The target was a SpoVT-AbrB domain-containing protein from Desulfurococcaceae.

Target sequence: MSQESKETGGSKPDINKLLAIVPPASELKKKETSIKEKRIRVQFDSSLDPSKMKIPTELAKMLGIKEGDTVELVVAGKKKFTYTATLFESSDTNVVYAHPDELARQGVANNSIATVRRVH

Starting minibinder sequence: QSKNDVIDTLLDFYNESPDFRKDAKDKFRGRGGGDDDDDAVDAIFRAATDLYDRRGLKNPEEILAALARYR

Backbone model:
Amino acid sequence: MSQESKETGGSKPDINKLLAIVPPASELKKKETSIKEKRIRVQFDSSLDPSKMKIPTELAKMLGIKEGDTVELVVAGKKKFTYTATLFESSDTNVVYAHPDELARQGVANNSIATVRRVH
Amino acid sequence: QSKNDVIDTLLDFYNESPDFRKDAKDKFRGRGGGDDDDDAVDAIFRAATDLYDRRGLKNPEEILAALARYR
């Protein structure tokens, strides 16, 4: 390898190079797992109970979400949806899964960007 | 590199960099049809998708550089 950038895989950019574009903060040294919300892609899964959301276990850990906790999905246009969390293993911690019916009825497209957070 | 892979990398960067989040939201304020953070994020990722689809930028670093140069 001709350069010693963050060697986390081919899909993740070299953080050191990206910092030349945007001023750094303590983000690179931050290892806190207690964040309140995260931006993710929401995927439709019609096999789910309409009241449930499948959340990657590692994402849930970052957000302090446990199996059976109440979670909120927030999308553009002030749309909010409430689910019961069900955890699963996934290598893609940027994706959550939810039943399409209510989301699609409210104009939320498959693969939309949304925010997930724990409610209490 | 697929569009979803690029978007996921940008999500990682957005979620991990408070300074980037603030700067990007300031630049995209109002472009999403409203002023709240969710509307700004929607606008950011629509712009990123357009750069991928229209400009052919497949590298997250190139997309981030282009977004940083927005007004």

All structures and binding outcomes here were computed, not measured.

The first mutant was Leu11→Lys/Phe13→Val, and put simply, it was predicted to stick far less tightly than the starting design. Leu11, on the binder's first helix, had nestled against the target's Arg39, Ile40, Asn94 and Ile113, while Phe13 had no stable partner. The mutant could not be placed reliably. A positive charge beside Arg39 was a plausible cause, though the two substitutions were not separated.

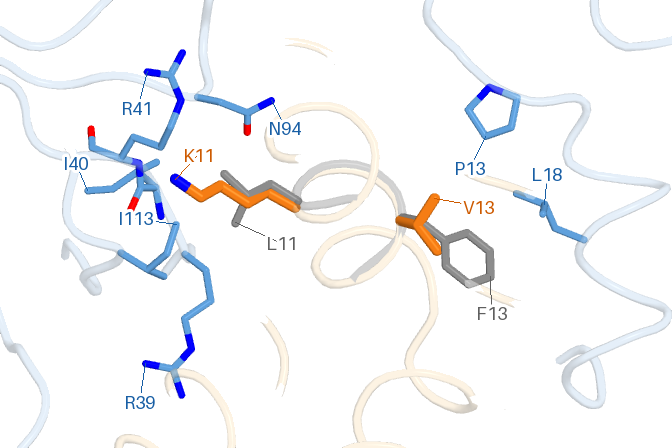
Leu11→Lys/Phe13→Val laid onto the earlier pose, with old side chains gray, new ones orange and target residues, including Arg39 and Ile113, blue. In every panel, a dashed line is a polar contact in that particular model; a bond that most other predictions lack is treated as absent in the text.

The Lys27→Val variant was predicted to engage the target about as strongly as the starting design did. Lys27, on helix 2, had made no lasting contact, whereas valine reached the target's Leu18. The binder shifted, bringing its Phe13 against target Val22 and its Ser17 against target Pro23. These extra contacts brought no clear benefit, and the substitution was set aside.

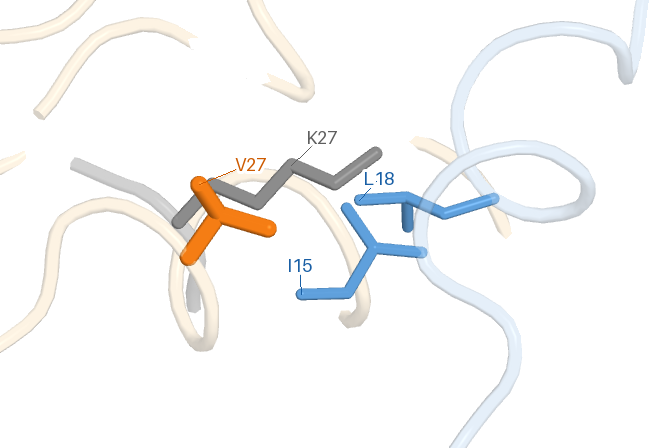
Lys27→Val, with target residues Ile15 and Leu18.

When Asn4→Glu/Thr9→Phe was introduced into the starting design, predicted binding declined. On helix 1, Asn4 had rested on the target's Arg41 and hydrogen-bonded to its Asn111, while Thr9 had no regular contact. Losing the amide may have mattered, but the mutant gave no trustworthy pose to check that against.

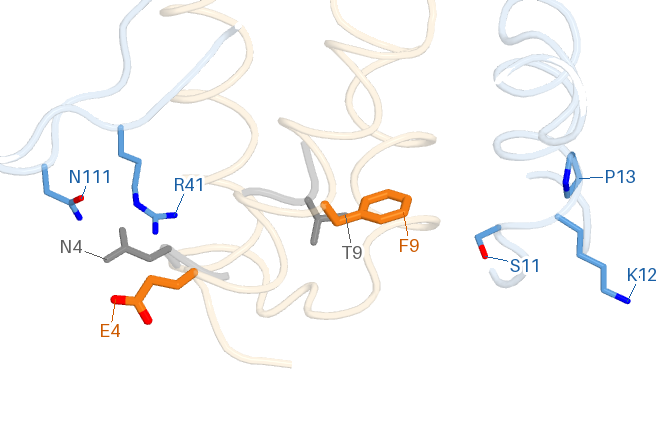
Asn4→Glu/Thr9→Phe, with target residues including Pro13, Arg41 and Asn111.

Following Glu61→Arg, the target was expected to be bound about as well as before. Glu61, on helix 4, had no consistent partner, and arginine only grazed the target's Leu18. The pose moved and the salt bridge from binder Asp36 to target Lys78 disappeared, at no evident net cost. The starting design stayed in place.

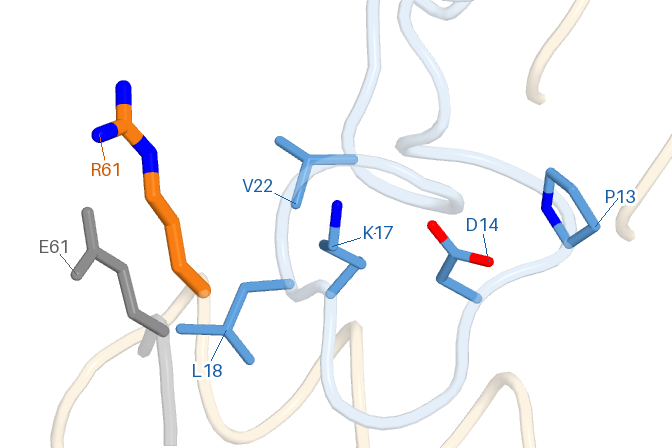
Glu61→Arg, with target residues including Asp14, Lys17 and Leu18.

In the model, Asp8→Asn appeared to boost binding. Asp8, on helix 1, had formed a salt bridge with the target's Arg41, but it also sat near the target's negatively charged Asp92. Asparagine hydrogen-bonded to both and stayed against target Asn94, so relief from repulsion probably outweighed the lost salt bridge. As the pose adjusted, binder Asn4 gained a hydrogen bond to Arg41 and binder Val41 met target Ile113. This mutant became the best design so far.

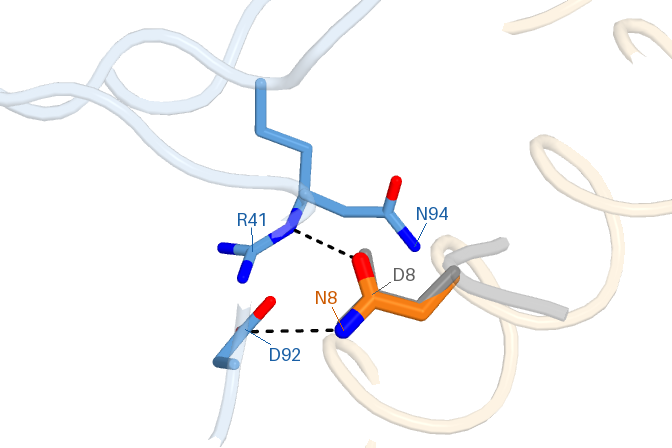
Asp8→Asn, with target residues Arg41, Asp92 and Asn94.

According to the prediction, Phe45→Ala made the binder far worse at holding the target. The phenylalanine ring, on helix 3, had lain against the target's Ile113. With only a methyl group left, no convincing pose emerged, suggesting that this hydrophobic contact was an anchor.

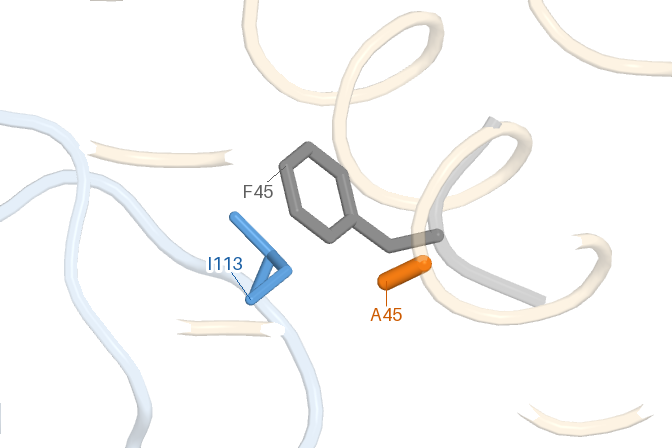
Phe45→Ala laid onto the earlier pose, with target residue Ile113.

Put simply, Phe13→Trp/Lys27→Val made the modelled binder stick more tightly. Neither old side chain had held a steady contact. Trp13 now lay against the target's Val22, Pro23 and Leu28, and Val27 against its Pro13 and Leu18. The binder's Glu16, Ser17 and Asp23 also gained contacts. Since Lys27→Val alone had been neutral in the starting design, the larger ring seemed the likelier contributor, though it was never tried alone. Both substitutions joined Asn8 in the best design so far.

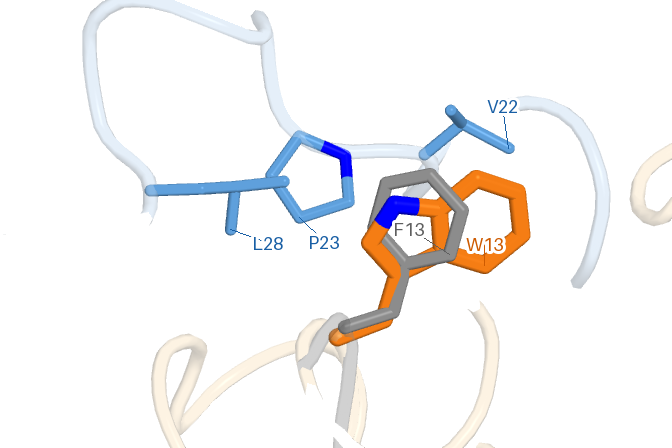
Phe13→Trp, with the old binder laid onto the new pose and target residues Val22, Pro23 and Leu28.

The Glu16→Pro variant was computed to engage the target far less strongly than the best design so far did. Glu16's contact with target Leu28 vanished, as did those from binder Ser17 to target Pro23 and binder Asp36 to target Lys78, despite gains elsewhere. Proline cannot donate a backbone hydrogen bond, so it may have distorted the end of helix 1.

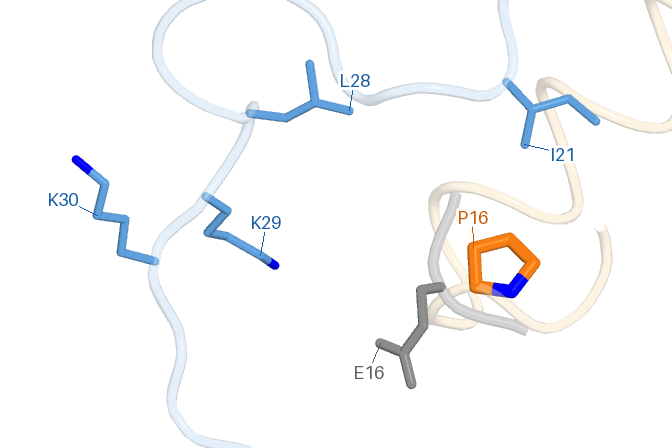
Glu16→Pro, with target residues Ile21, Leu28, Lys29 and Lys30.

When Asp12→Gln/Tyr14→Asp was introduced, predicted binding fell sharply. On helix 1, Asp12 had hydrogen-bonded to target Asn94, whereas glutamine merely brushed target Leu28. Tyr14 had leaned on target Arg39, and aspartate formed a salt bridge there instead, but the altered pose also brought the binder's positive Arg21 close to that arginine. The new charge pair evidently could not make up for the other changes.

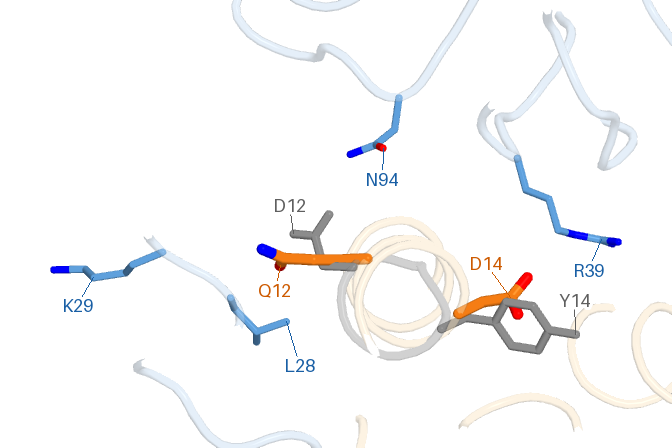
Asp12→Gln/Tyr14→Asp, with target residues Leu28, Lys29, Arg39 and Asn94.

Following Phe20→Tyr/Asp38→Glu, the target was expected to be bound far worse. On helix 2, tyrosine lost the contact Phe20 had made with target Ile21. On helix 3, Glu38 kept the salt bridge to target Arg39 and also reached target Val74 and Val75. The binder moved, and its Trp13 left its hydrophobic patch. Either the added hydroxyl or the longer acid could have upset the fit.

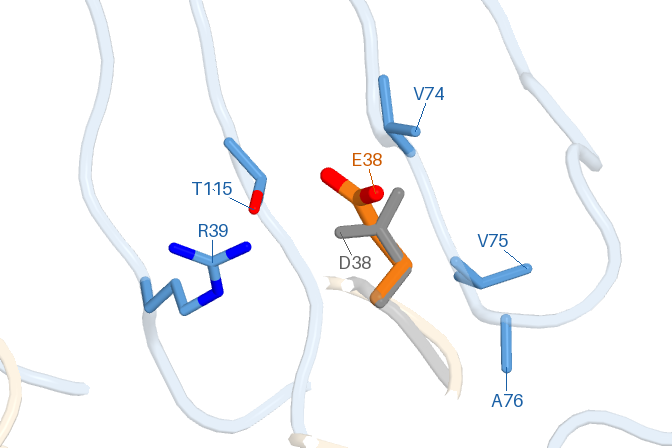
Asp38→Glu, with target residues including Arg39, Val74 and Val75.

In the calculations, Leu64→Lys appeared to be neutral, and it was not kept. Leu64, on helix 4, had only skimmed the target's Leu18, Leu19 and Val22, and lysine found no stable partner. The pose shifted and binder Trp13 again lost its contacts, this time without a penalty, suggesting that they were dispensable.

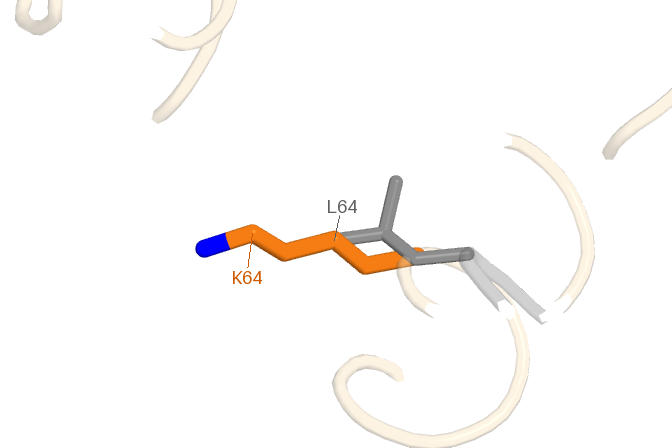
Leu64→Lys, with the old binder laid onto the new pose and no target residue close enough to draw.

According to the prediction, Glu16→Asn/Val27→Ile left the binder about equally good at holding the target. Asn16 touched target Leu28 as glutamate had, while Ile27 gave up valine's contacts with target Pro13 and Leu18. The binder also let go of target Lys17 and Ile15, so this stretch of the target probably contributed little. Neither substitution was carried forward.

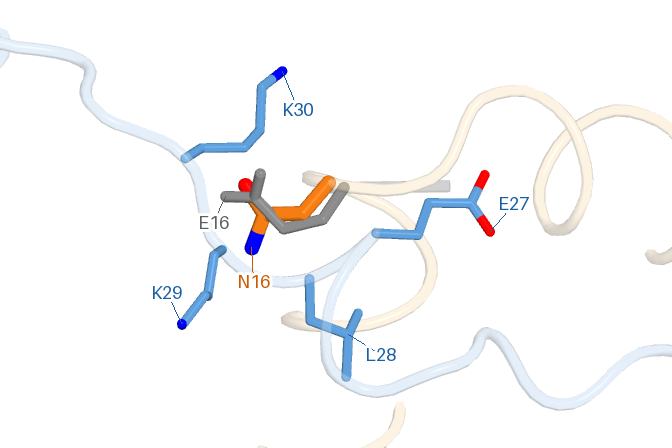
Glu16→Asn, with target residues Glu27, Leu28, Lys29 and Lys30.

Put simply, Asp12→Met/Asn15→Asp was predicted to loosen the binder's grip. Met12 traded the hydrogen bond to target Asn94 for contact with target Leu28. Asn15 had touched the target's Lys38 and hydrogen-bonded to the backbone of its Arg39, whereas Asp15 formed a salt bridge with Arg39. In the shifted pose, binder Asn4 and Ile7 slid off target Arg41, and new hydrogen bonds elsewhere apparently did not compensate.

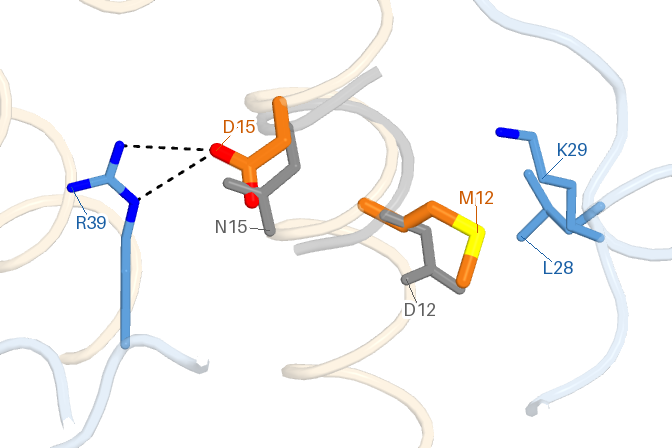
Asp12→Met/Asn15→Asp, with the old binder laid onto the new pose and target residues Leu28, Lys29 and Arg39.

The Ile7→Phe/Tyr14→Arg variant engaged the target far less strongly in the model than the best design so far did. Ile7 and Tyr14 had rested against the target's Arg41 and Arg39, respectively, and the mutant had no dependable pose. Crowding by the new ring or repulsion between arginines could each have been responsible.

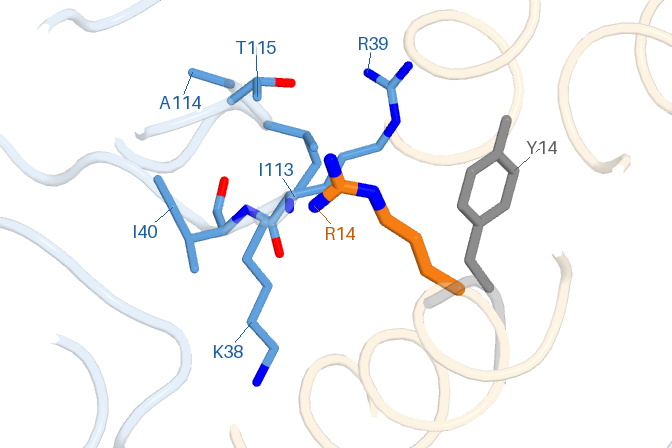
Tyr14→Arg laid onto the earlier pose, with target residues including Lys38, Arg39 and Ile113.

When Leu11→Met/Asp38→Ser was introduced, computed binding dropped steeply. Leu11 had fitted among the target's Arg39, Ile40, Arg41 and Ile113, and Asp38 had paired with Arg39. Methionine lacks leucine's branched shape and serine lacks aspartate's charge, but with the pose uncertain and both changed at once, the cause stayed unresolved.

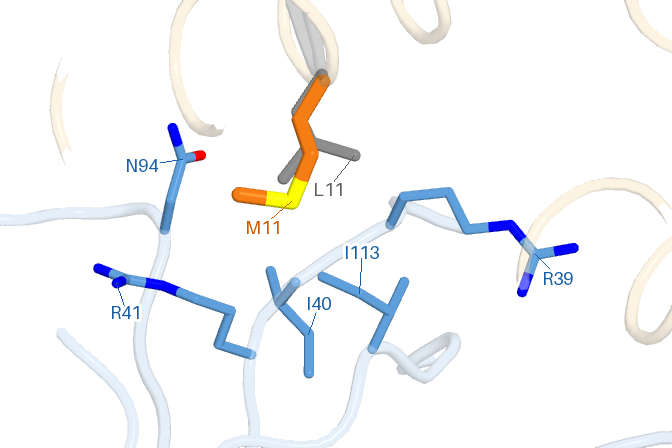
Leu11→Met, with target residues Arg39, Ile40, Arg41, Asn94 and Ile113.

Following Trp13→Met/Ala65→Leu, the target was predicted to be bound less well. Methionine kept none of tryptophan's contacts with target Val22, Pro23 and Leu28. On helix 4, Ala65 had touched target Ile15 and Leu19, and leucine retained only Leu19. Because Trp13's contacts had been lost harmlessly before, they did not fully explain this decline.

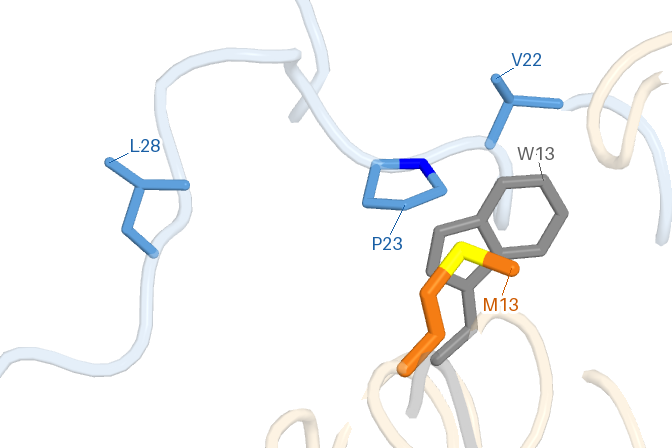
Trp13→Met, with target residues Val22, Pro23 and Leu28.

As modelled, Val41→Leu/Leu64→Lys appeared to strengthen binding. Leu41, on helix 3, met the same target residues as valine had, Arg39 and Ile113, while Lys64 made no lasting contact. The pose shifted, with binder Asn15 settling against Arg39 and binder Trp13 leaving its patch. Leu64→Lys alone had been neutral, which pointed to leucine, perhaps because its extra carbon filled the space better. This mutant became the best design so far.

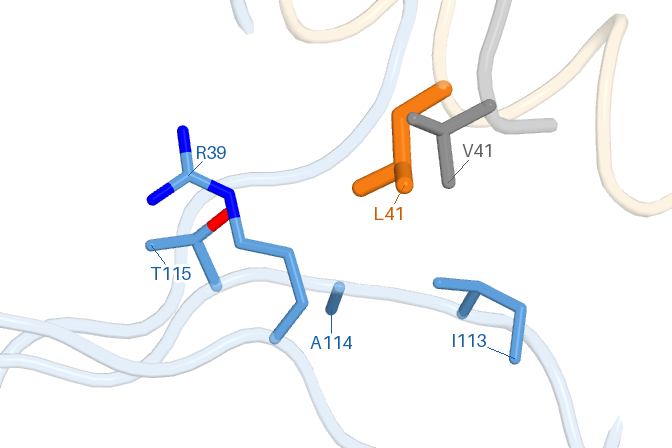
Val41→Leu, with target residues Arg39, Ile113, Ala114 and Thr115.

According to the prediction, Ile44→Tyr made the binder far worse at holding the target. Neither side chain made steady contact with it, yet neighbours on helix 3 came loose: binder Asp39 from target Gly77, Leu41 from Ile113, and Asp42 from Ala76. New polar contacts with target Arg39 did not rescue it. The bulky tyrosine may have disturbed the binder's own packing.

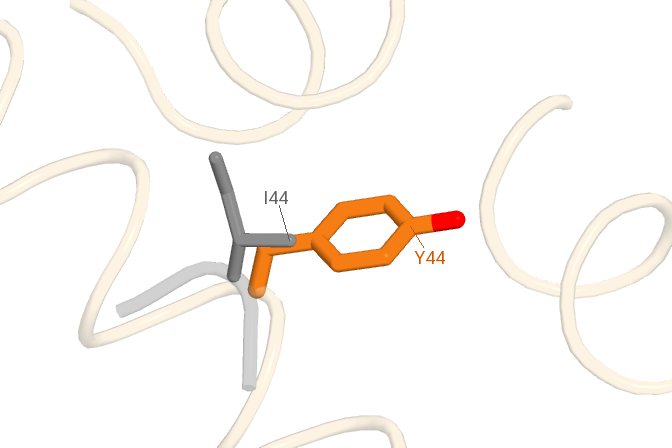
Ile44→Tyr, with no target residue close enough to draw.

Put simply, Asn4→Gln/Leu41→Val was predicted to make the binder stick far less tightly. Gln4 lost asparagine's hydrogen bond to target Asn111 and only grazed that residue and target Arg41 and Gln43. Val41 kept leucine's partners, but the pose moved and binder Asn8 slipped off target Asn94. The drop was larger than undoing the leucine gain would suggest, so the longer amide probably hurt too.

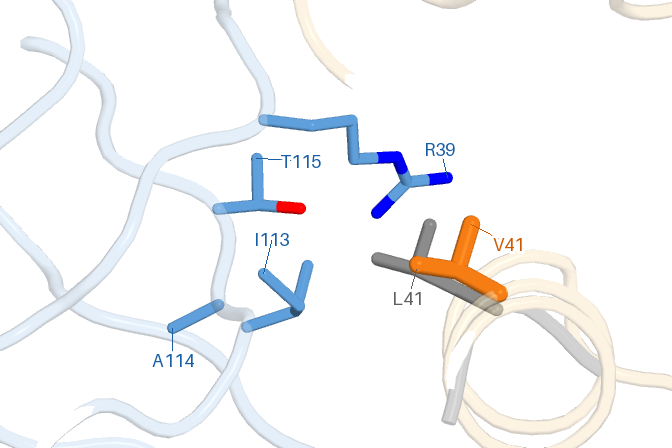
Leu41→Val, with target residues Arg39, Ile113, Ala114 and Thr115.

The best design overall carried Asp8→Asn/Phe13→Trp/Lys27→Val/Val41→Leu/Leu64→Lys. It ranked far above the start in predicted binding, with a confidently modelled interface.

Final sequence: QSKNDVINTLLDWYNESPDFRKDAKDVFRGRGGGDDDDDALDAIFRAATDLYDRRGLKNPEEIKAALARYR

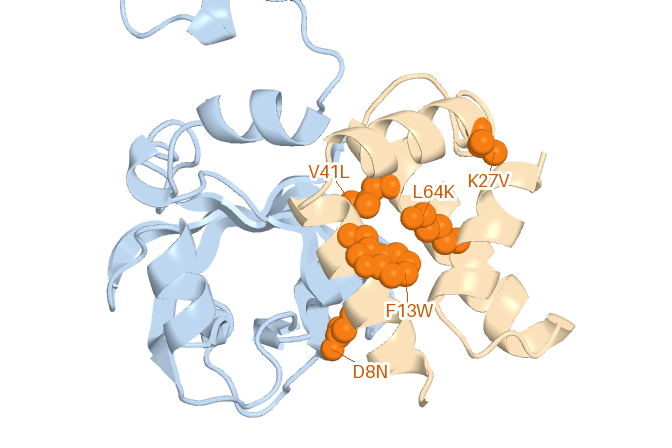
The final complex, with the target pale blue, the binder pale orange and side chains that differ from the start as orange spheres.

The predictions favored a binder that set helices 1 and 3 against the target's strands around Arg39, Arg41 and Ile113. Hydrophobic and aromatic binder residues carried the centre: Ile7, Leu11, Tyr14, Phe45 and leucine in preference to valine at position 41. Short polar side chains surrounded them, with Asn4, Asp12 and Asn15 supplying hydrogen bonds and neutral Asn8 suiting the spot between target Arg41 and Asp92. The binder's Asp36, Asp38, Asp39 and Asp42 met target Lys78, Thr115, Gly77 and Ala76, respectively. Trp13 and Val27 were favored as a pair, although neither belonged to the final interface.

The predictions disfavored an acid at binder position 8, proline at 16, tyrosine at 44 and alanine at 45. With the caution due to paired substitutions, they also argued against positive charges at 11 or 14, a longer side chain at 4, and exchanging the contacts at 14 or 15 for a salt bridge to target Arg39.